# An antibody Fv against a DUF2695 domain-containing protein

The target, a DUF2695 domain-containing protein from Intrasporangiaceae: MSNVVHILTRRPLDERLGTSVRPGECLVCFLRRMVGAQACLGSFTWAEHYRLSRAPRAVALERRLRAEGATCDCEVPGRVWRLNGSLLVRDPASGALVEPDEPPRCSASRPTSTKPCDNWGLVRDLAL

The starting Fv: VH: QVQLVQSGAEVKKPGSSVKVSCKASGGTLSYMLISWVRQAPGQGLEWMGGINPELGFINYAQKFQGRVTITADESTSTAYMELSSLRSEDTAVYYCARARVWSYASYRSFNVWGQGTLVTVSS VL: AIRMTQSPSSVSASVGDRVTITCRASQGVSRFLAWYQQKPGRAPKLLISTTSILQSGVPSRFSGGGSGRGFTLTISSLQLEDFATYYCQQSYGGEYTFGQGTKVEIK

In silico complex, binder last:
């Protein structure tokens, strides 16, 4: 317990907690940041928070995420979108391409958009 | 190549405290979940708690609530675990481990572990 | 906290055998289940994350499956280096709990 956003007052409990959508931050970068070390809520609470903050008219967001196979916020970065291959780095021990230790900087999204920034590719479009 | 290097073995008396350090070498603690996992001799793995320094989020296993304190210093890339009111049952190897909180492939799974720190509690 | 129960507690097997280890959660954990291998005196090694994602450098004879509450780790053809203790771990809840372990021993 401790990292609670107070819905009625809507005061940031602590700006360092990072619960607000940052200027220009895309949906996927926001979700990745919010579903970090905390427990999975089993819902689309953070996606809905993003929608209300940045794209209130995108009322079908949750339905679209479910159609791509996600059941909660925690699954969206990875199941629906994955990092573009150009941003991967080579693991010197194995030689394999892996995600970098530091998340790439969000390349920004347009206002009112629920599309990811250029860092992310839709999983169903990726060749395996 | 990222390594987690822990402080050395300790022998403690019952009722005292121990503080174990875990330093990231060749990498950073930023954007990571840093957890402490212990293993008593001949026993299984036991998650004690973890910290996400960027979000300031800390969570402890209920069993250790009130006795364990986990902190991190991002400027030195070092995490700490302090266990108080030690008992003989706390004799164990204590591991730190990290997971990327943003990477799906290793999401919340501990892909880097420290070498372990033996803490022996005896009178 | 979400309890994780592994079965069997131990298995005796020969090189070449197929070994399956089961892990059951006390509540649904989606796909947030990892498998670790541990040899005596060593830190655990992550084998599989997110139910079925094989980690870099882990042999393809290891595979994972399941969802929700029931999960499996399968070693399709056991090798000498696979004799170890295996742990599952959920990362869905607020406490990232481990199963009690399964020791794979040479027959």
């Amino acid at each position: 317990m401790s990292n609670v956003v107070h819905i009625l007052t809507r005061r940031p409990l602590d700006e360092r907690l990072g619960t607000s959508v940052r200027p220009g931050e895309c949906l996927v970068c926001f979700l990745r940041r919010m579903v970090g070390a905390q427990a999975c809520l089993g819902s689309f609470t953070w996606a809905e928070h993003y929608r209300l903050s940045r794209a209130p008219r995108a009322v079908a967001l949750e339905r679209r995420l479910r159609a791509e196979g996600a059941t909660c916020d925690c699954e969206v970065p990875g199941r629906v979108w994955r990092l573009n291959g150009s941003l991967l780095v080579r693991d010197p021990a194995s030689g394999a391409l892996v995600e970098p230790d530091e998340p790439p900087r969000c390349s920004a999204s347009r206002p009112t958009s629920t599309k990811p920034c250029d860092n992310w590719g839709l999983v169903r479009d990726l060749a395996l | 190549q990222v390594q987690l290097v822990q402080s050395g073995a300790e022998v403690k008396k019952p009722g005292s405290s121990v503080k174990v350090s875990c330093k990231a070498s060749g990498g950073t603690l930023s954007y990571m979940l840093i957890s402490w996992v212990r293993q008593a001799p001949g026993q299984g793995l036991e998650w004690m708690g973890g910290i996400n320094p960027e979000l300031g989020f800390i969570n402890y296993a209920q069993k250790f609530q009130g006795r364990v304190t986990i902190t991190a210093d991002e400027s030195t890339s070092t995490a700490y675990m302090e266990l108080s009111s030690l008992r003989s049952e706390d004799t164990a190897v204590y591991y730190c481990a990290r997971a990327r909180v943003w990477s799906y492939a290793s999401y919340r799974s501990f892909n880097v572990w420290g070498q372990g720190t033996l803490v022996t509690v005896s009178s | 906290a979400i309890r994780m129960t592994q079965s069997p507690s131990s298995v005796s097997a020969s090189v070449g055998d197929r070994v399956t280890i089961t892990c059951r959660a006390s509540q649904g954990v989606s796909r947030f289940l990892a498998w670790y291998q541990q040899k005596p005196g060593r830190a655990p090694k992550l084998l599989i994350s997110t139910t079925s994602i094989l980690q870099s450098g882990v042999p393809s004879r290891f595979s994972g499956g399941g969802s929700g509450r029931g999960f499996t780790l399968t070693i399709s053809s056991l090798q000498l280096e696979d004799f170890a203790t295996y742990y599952c771990q959920q990362s869905y809840g607020g406490e990232y709990t481990f199963g009690q372990g399964t020791k794979v021993e040479i027959k």

The site included the target's helical stretch Arg32–Gly36, the loop after it, Cys74–Arg79, and the acidic, proline-rich loop Glu99–Pro103. CDR-H3 made most of the starting contacts, with the light chain beside Cys40, Glu75 and Ser94. Binder residues carry H: or L: and are numbered sequentially along each chain; target residues have no prefix. All structures and binding outcomes here were predicted from modeled complexes, not measured.

## H:Gly56Leu and L:Tyr96Ala

This mutant outperformed the starting design in silico and became the current lead. Neither position, in CDR-H2 and CDR-L3 respectively, touched the target consistently before or after. Elsewhere, H:Tyr104 gained packing on Glu75 and H:Trp102 lost a backbone hydrogen bond to Arg32. The contacts did not explain the gain.

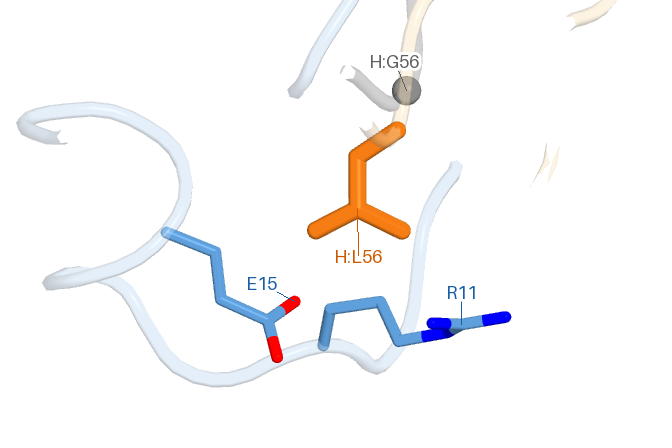
H:Gly56Leu near Arg11 and Glu15, with the old residue gray, the new side chain orange and target residues blue. These views use one predicted model apiece and draw its polar contacts as dashes; the text follows the consensus of the predictions, so the two can differ.

## H:Tyr31Thr and L:Phe32Trp

The pair underperformed the current lead in silico. In CDR-H1, threonine traded the ring's packing on Glu102 for a hydrogen bond, while staying against Pro103. In CDR-L1, tryptophan kept Cys74 but lost Glu75. The pose shifted, and a new H:Glu54 salt bridge to Arg22 apparently did not make up for the lost packing.

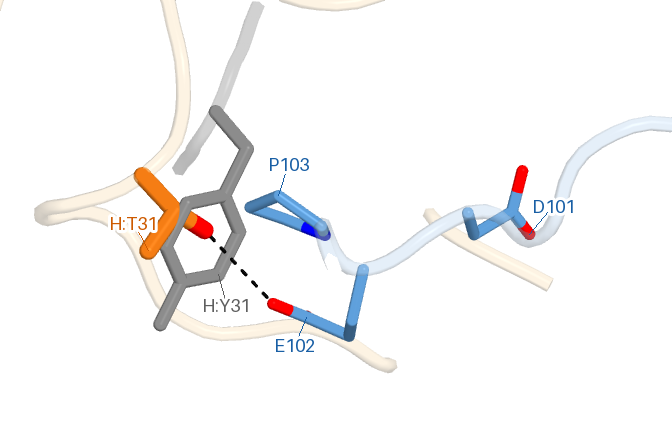
H:Tyr31Thr beside Asp101, Glu102 and Pro103.

## H:Tyr104Arg and L:Gly94Pro

In silico, this mutant underperformed badly, with no reliable binding mode. H:Tyr104 had packed on Glu75 and Gly78 and hydrogen-bonded to Arg79, which an arginine might repel. L:Gly94 had only grazed Asn3 and Ala39, but proline could have strained CDR-L3. Either change might have been responsible.

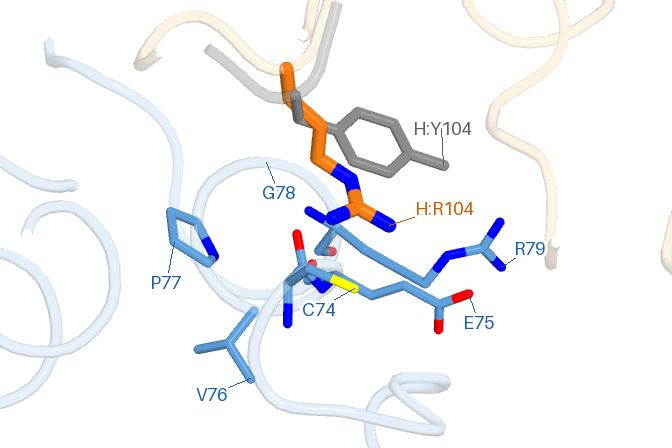
H:Tyr104Arg laid onto the earlier design's pose, beside Glu75, Gly78 and Arg79.

## H:Phe57Met and H:Arg100Phe

These changes underperformed in silico. Of the CDR-H2 ring's partners, Val4, Ala37 and Gln38, methionine kept only Ala37. H:Phe100 packed on Asp101 but could replace neither the arginine's salt bridge there nor its hydrogen bond to the Glu99 backbone. H:Arg98 also lost its bridge to Asp101, probably leaving that acid poorly compensated.

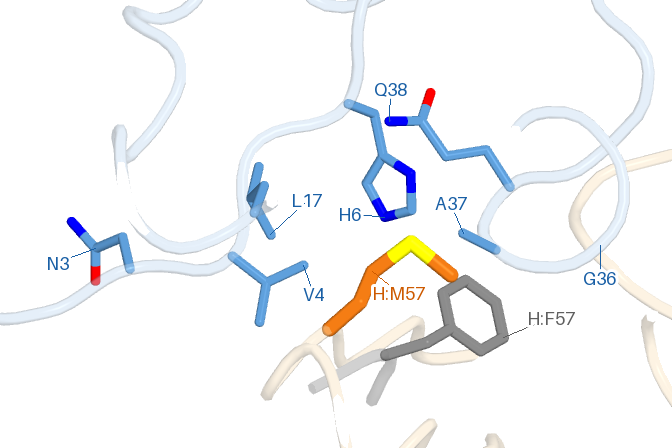
H:Phe57Met near Val4, Ala37 and Gln38.

## H:Trp102Ile and L:Ser56Ile

The mutant underperformed by a wide margin in silico and could not be placed confidently on the target. H:Trp102 had packed against Arg32, Leu83, Glu99, Pro100 and Pro103 and hydrogen-bonded to the Asp101 backbone. Isoleucine has neither that broad surface nor a side-chain donor. In CDR-L2, isoleucine also removed the hydroxyl that had bonded to Asp91.

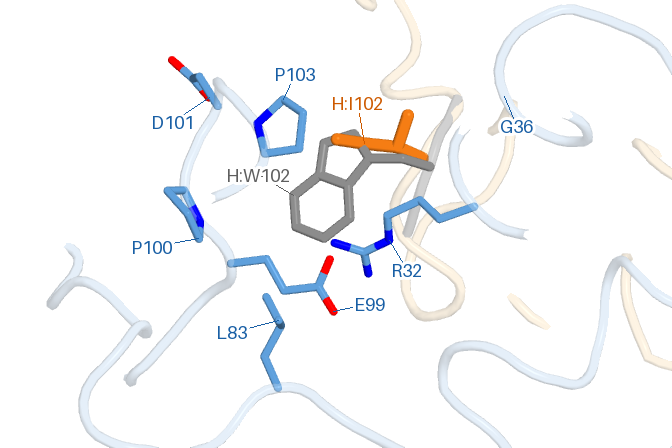
H:Trp102Ile among Arg32, Leu83, Pro100 and Pro103.

## H:Leu55Val and L:Ala96Trp

Together these outperformed the current lead in silico and were carried forward. H:Leu55 had rested on Ala37, whereas the shorter valine packed on helix residues Arg33 and Met34. L:Trp96, like the alanine, made no consistent target contact. H:Glu54 gained a salt bridge to Arg22, H:Val2 reached Asp101 and the H:Thr28 backbone bonded to Glu102, although H:Trp102 lost its bond to Asp101. CDR-H2 may have seated better, but the credit could not be divided.

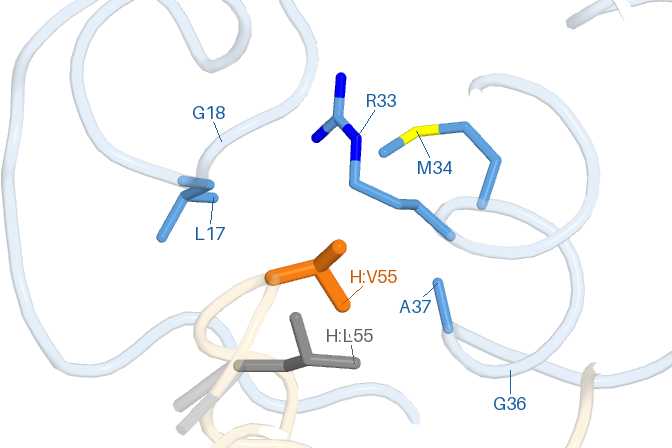
H:Leu55Val beside Arg33, Met34 and Ala37.

## H:Arg100Leu and H:Trp102Leu

With both leucines, the design underperformed severely in silico, and no dependable pose emerged. The arginine had hydrogen-bonded to the backbone of Glu99 and Pro100, and the tryptophan had lain between that loop, Arg32 and Leu83. Leucine side chains cannot donate hydrogen bonds and offer less surface, so CDR-H3 probably lost its hold.

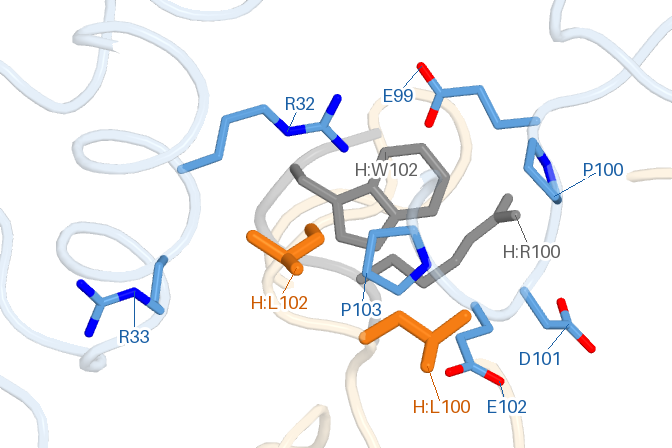
H:Arg100Leu and H:Trp102Leu near Arg32 and Glu99–Pro103.

## H:Thr28Tyr and L:Ser56His

This mutant roughly matched the current lead in silico and was not kept. H:Tyr28 retained the backbone bond to Glu102 and replaced the threonine's side-chain bond with packing. L:His56 still bonded to Ser94, giving up Asp91 and packing on Val98. These exchanges at the interface's edges seemed to balance out.

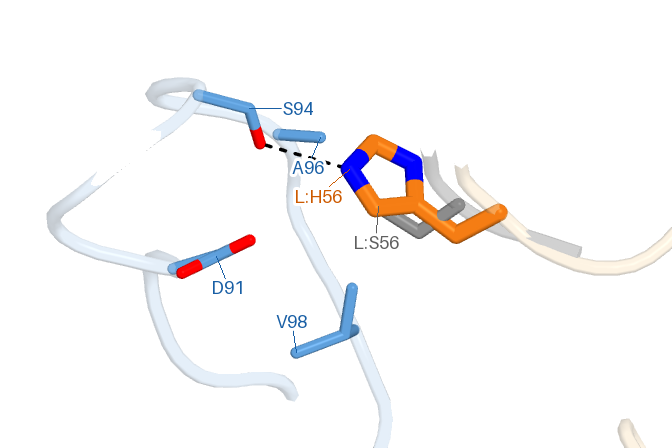
L:Ser56His beside Asp91, Ser94 and Val98.

## H:Leu56Lys and H:Phe57Tyr

The mutant outperformed the current lead in silico and replaced it. H:Leu56 had only brushed Leu8, Arg16 and Leu17; lysine packed on Leu17, presumably through its long aliphatic stem, without forming a salt bridge. H:Tyr57 stayed on Gln38 but left Ala37. CDR-H3 also gained contacts: H:Trp102 recovered its backbone bond to Arg32, H:Ala105 packed on Glu99 and H:Tyr107 on Gly78. Part of the benefit may therefore have been indirect.

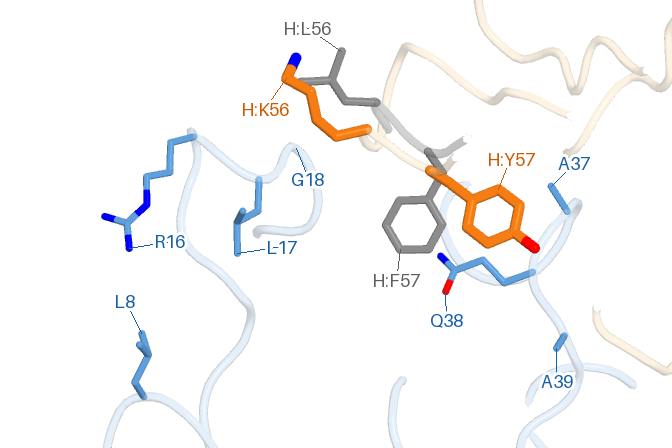
H:Leu56Lys and H:Phe57Tyr near Leu17, Ala37 and Gln38.

## H:Tyr104Trp and H:Ala105Ser

In silico, the pair underperformed the new lead. Tryptophan kept the tyrosine's packing on Gly78 and Arg82 but exchanged Val123 for Glu99, and serine replaced alanine's packing on Glu99 with a hydrogen bond. Both new side chains now bonded to Glu99, while H:Arg100 moved its salt bridge from there to Asp101. The extra donors may simply have competed for one carboxylate.

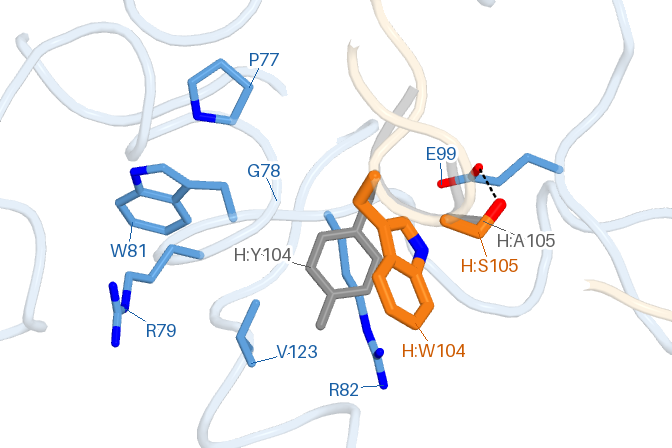
H:Tyr104Trp and H:Ala105Ser near Gly78, Arg82, Glu99 and Val123.

## H:Arg100Asp and L:Gly94Trp

This combination underperformed drastically in silico, leaving no credible pose. H:Arg100 had bridged to Glu99 and lain against Asp101, so aspartate would put a negative charge beside two acids. L:Gly94 had scarcely reached Ala39, and tryptophan might have crowded that spot or distorted CDR-L3.

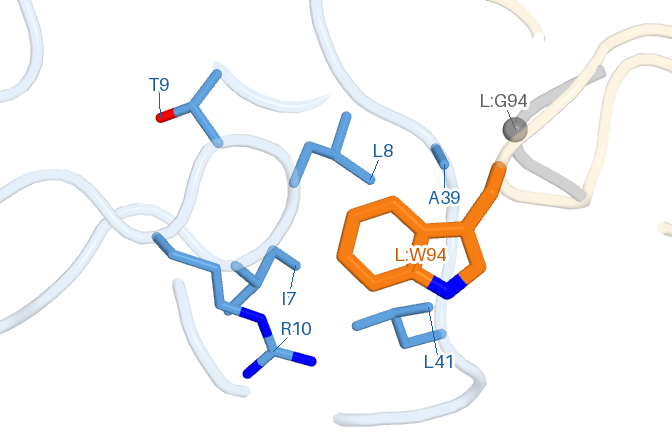
L:Gly94Trp near Leu8, Ala39 and Leu41.

## H:Tyr104Trp and L:Arg31Asn

Here the mutant was level with the current lead in silico, and the lead stayed. With H:Ala105 intact, tryptophan reproduced the tyrosine's packing on Gly78, Arg82 and Val123. In CDR-L1, asparagine hydrogen-bonded to Arg79, which the like-charged arginine had hardly touched. This suggested that H:Ser105 contributed to the earlier decline, though L:Asn31 could instead have offset a cost of the tryptophan.

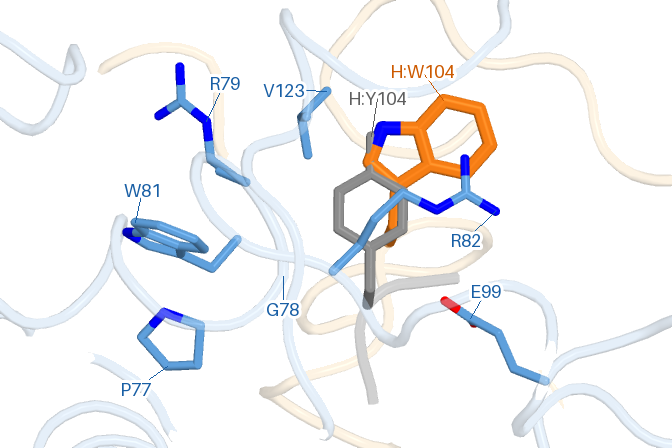
H:Tyr104Trp beside Gly78, Arg82 and Val123.

## H:Ser106Leu and H:Arg108Pro

The mutant underperformed heavily in silico, and its placement on the target became uncertain. H:Ser106 had made only glancing contact with Glu99, but H:Arg108 had hydrogen-bonded to the backbone of Val35 and Gln38, near the helix end. Proline cannot supply those bonds and may also have reshaped CDR-H3.

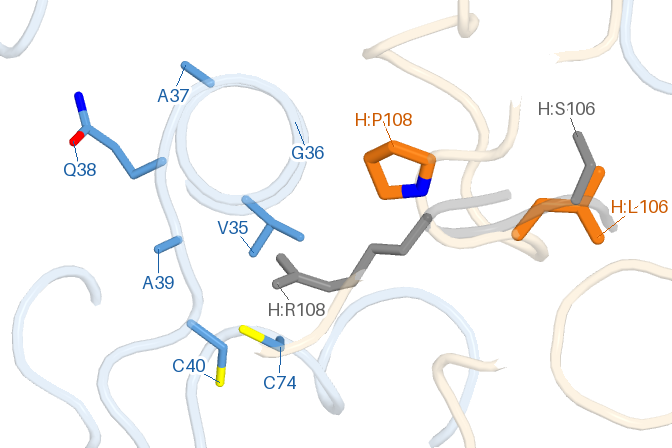
H:Ser106Leu and H:Arg108Pro, with target residues Val35–Cys40.

## H:Arg100Gly and H:Trp102Phe

Again the design underperformed greatly in silico, with no convincing pose. Glycine removed the side chain that engaged Glu99, Pro100 and Asp101. Phenylalanine kept an aromatic ring where tryptophan had spanned Arg32, Leu83 and the prolines, but a smaller one. Whether it would suffice with the arginine present remained unknown.

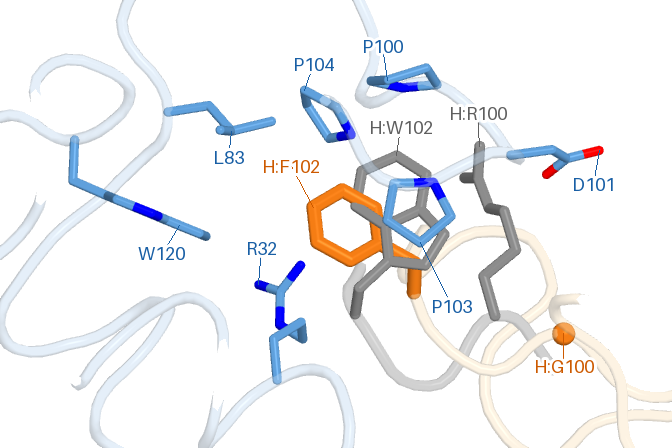
H:Arg100Gly and H:Trp102Phe near Arg32, Leu83, Pro100 and Asp101.

## H:Arg98Trp and H:Tyr107Phe

This mutant kept a pose yet underperformed sharply in silico. Tryptophan reduced the H:Arg98 salt bridge with Asp101 to packing. Lacking the hydroxyl, H:Phe107 lost the hydrogen bonds to the Val35 and Cys74 backbones, and it packed on Val35 instead of Cys74, Pro77 and Gly78. H:Arg100 switched from Glu99 to Asp101. The lost polar contacts were the likely cost.

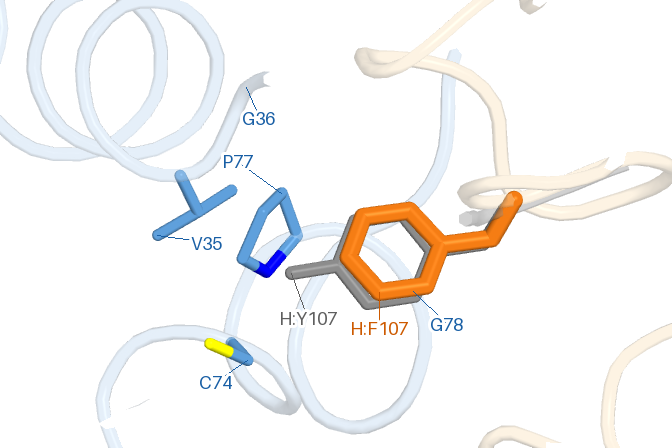
H:Tyr107Phe among Val35, Cys74, Pro77 and Gly78.

## L:Phe32Tyr and L:Trp96Phe

Though conservative, these changes underperformed markedly in silico, and the pose shifted. L:Tyr32 added a hydrogen bond to the Cys74 backbone but lost Glu75, as tryptophan had at that position. L:Trp96 had by now come to pack on Ala37, a contact the smaller phenylalanine did not hold. Either change may have disturbed how the light chain sat.

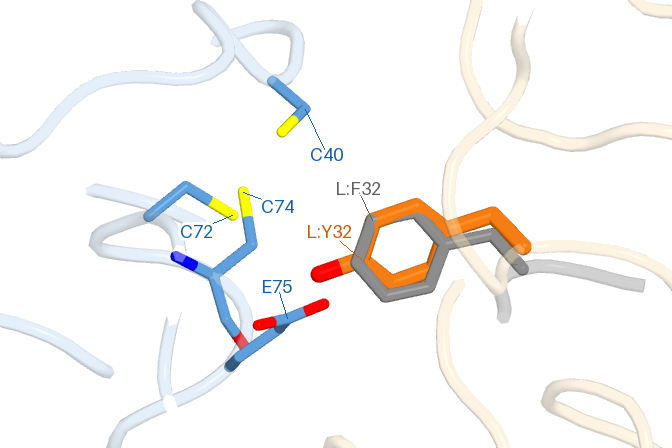
L:Phe32Tyr near Cys40, Cys74 and Glu75.

## What the predictions favored

The best design carried H:Leu55Val, H:Gly56Lys, H:Phe57Tyr and L:Tyr96Trp. It far outperformed the start in silico, with moderate confidence in its modeled interface.

Its sequence: VH: QVQLVQSGAEVKKPGSSVKVSCKASGGTLSYMLISWVRQAPGQGLEWMGGINPEVKYINYAQKFQGRVTITADESTSTAYMELSSLRSEDTAVYYCARARVWSYASYRSFNVWGQGTLVTVSS VL: AIRMTQSPSSVSASVGDRVTITCRASQGVSRFLAWYQQKPGRAPKLLISTTSILQSGVPSRFSGGGSGRGFTLTISSLQLEDFATYYCQQSYGGEWTFGQGTKVEIK

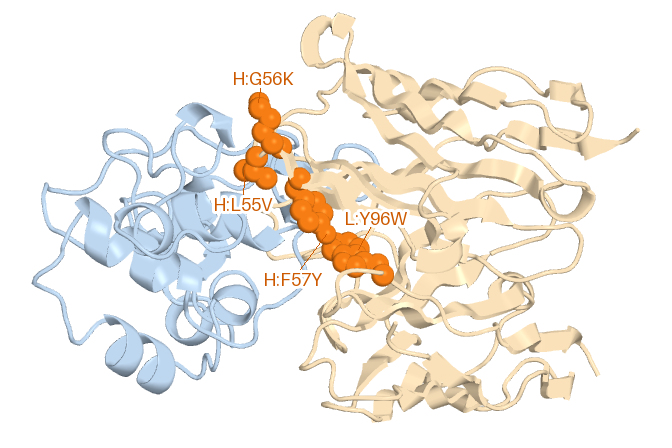
The final complex, with the target pale blue, the binder pale orange and side chains that differ from the start as orange spheres.

Every change was tested in a pair, so single-position preferences remained inferences. CDR-H3 carried the interface, and the predictions favored its original chemistry: arginines at H:98 and H:100 for Asp101 and Glu99, a broad tryptophan at H:102 against Arg32, Leu83 and the prolines, and hydrogen-bond donors H:Tyr107 and H:Arg108 for the target backbone around Val35. An aromatic ring suited H:104, against Gly78 and Arg82, with alanine beside it.

The gains came with changes around that core. The models favored a compact valine at H:55 on Arg33, a long lysine at H:56 on Leu17 and tyrosine at H:57 on Gln38, together with L:Trp96 on Ala37 and the original L:Phe32 on Cys74 and Glu75. They argued against removing positive charge opposite the acidic loop, shrinking H:Trp102, replacing L:Gly94 with proline or tryptophan, and giving up established contacts for an extra hydrogen bond.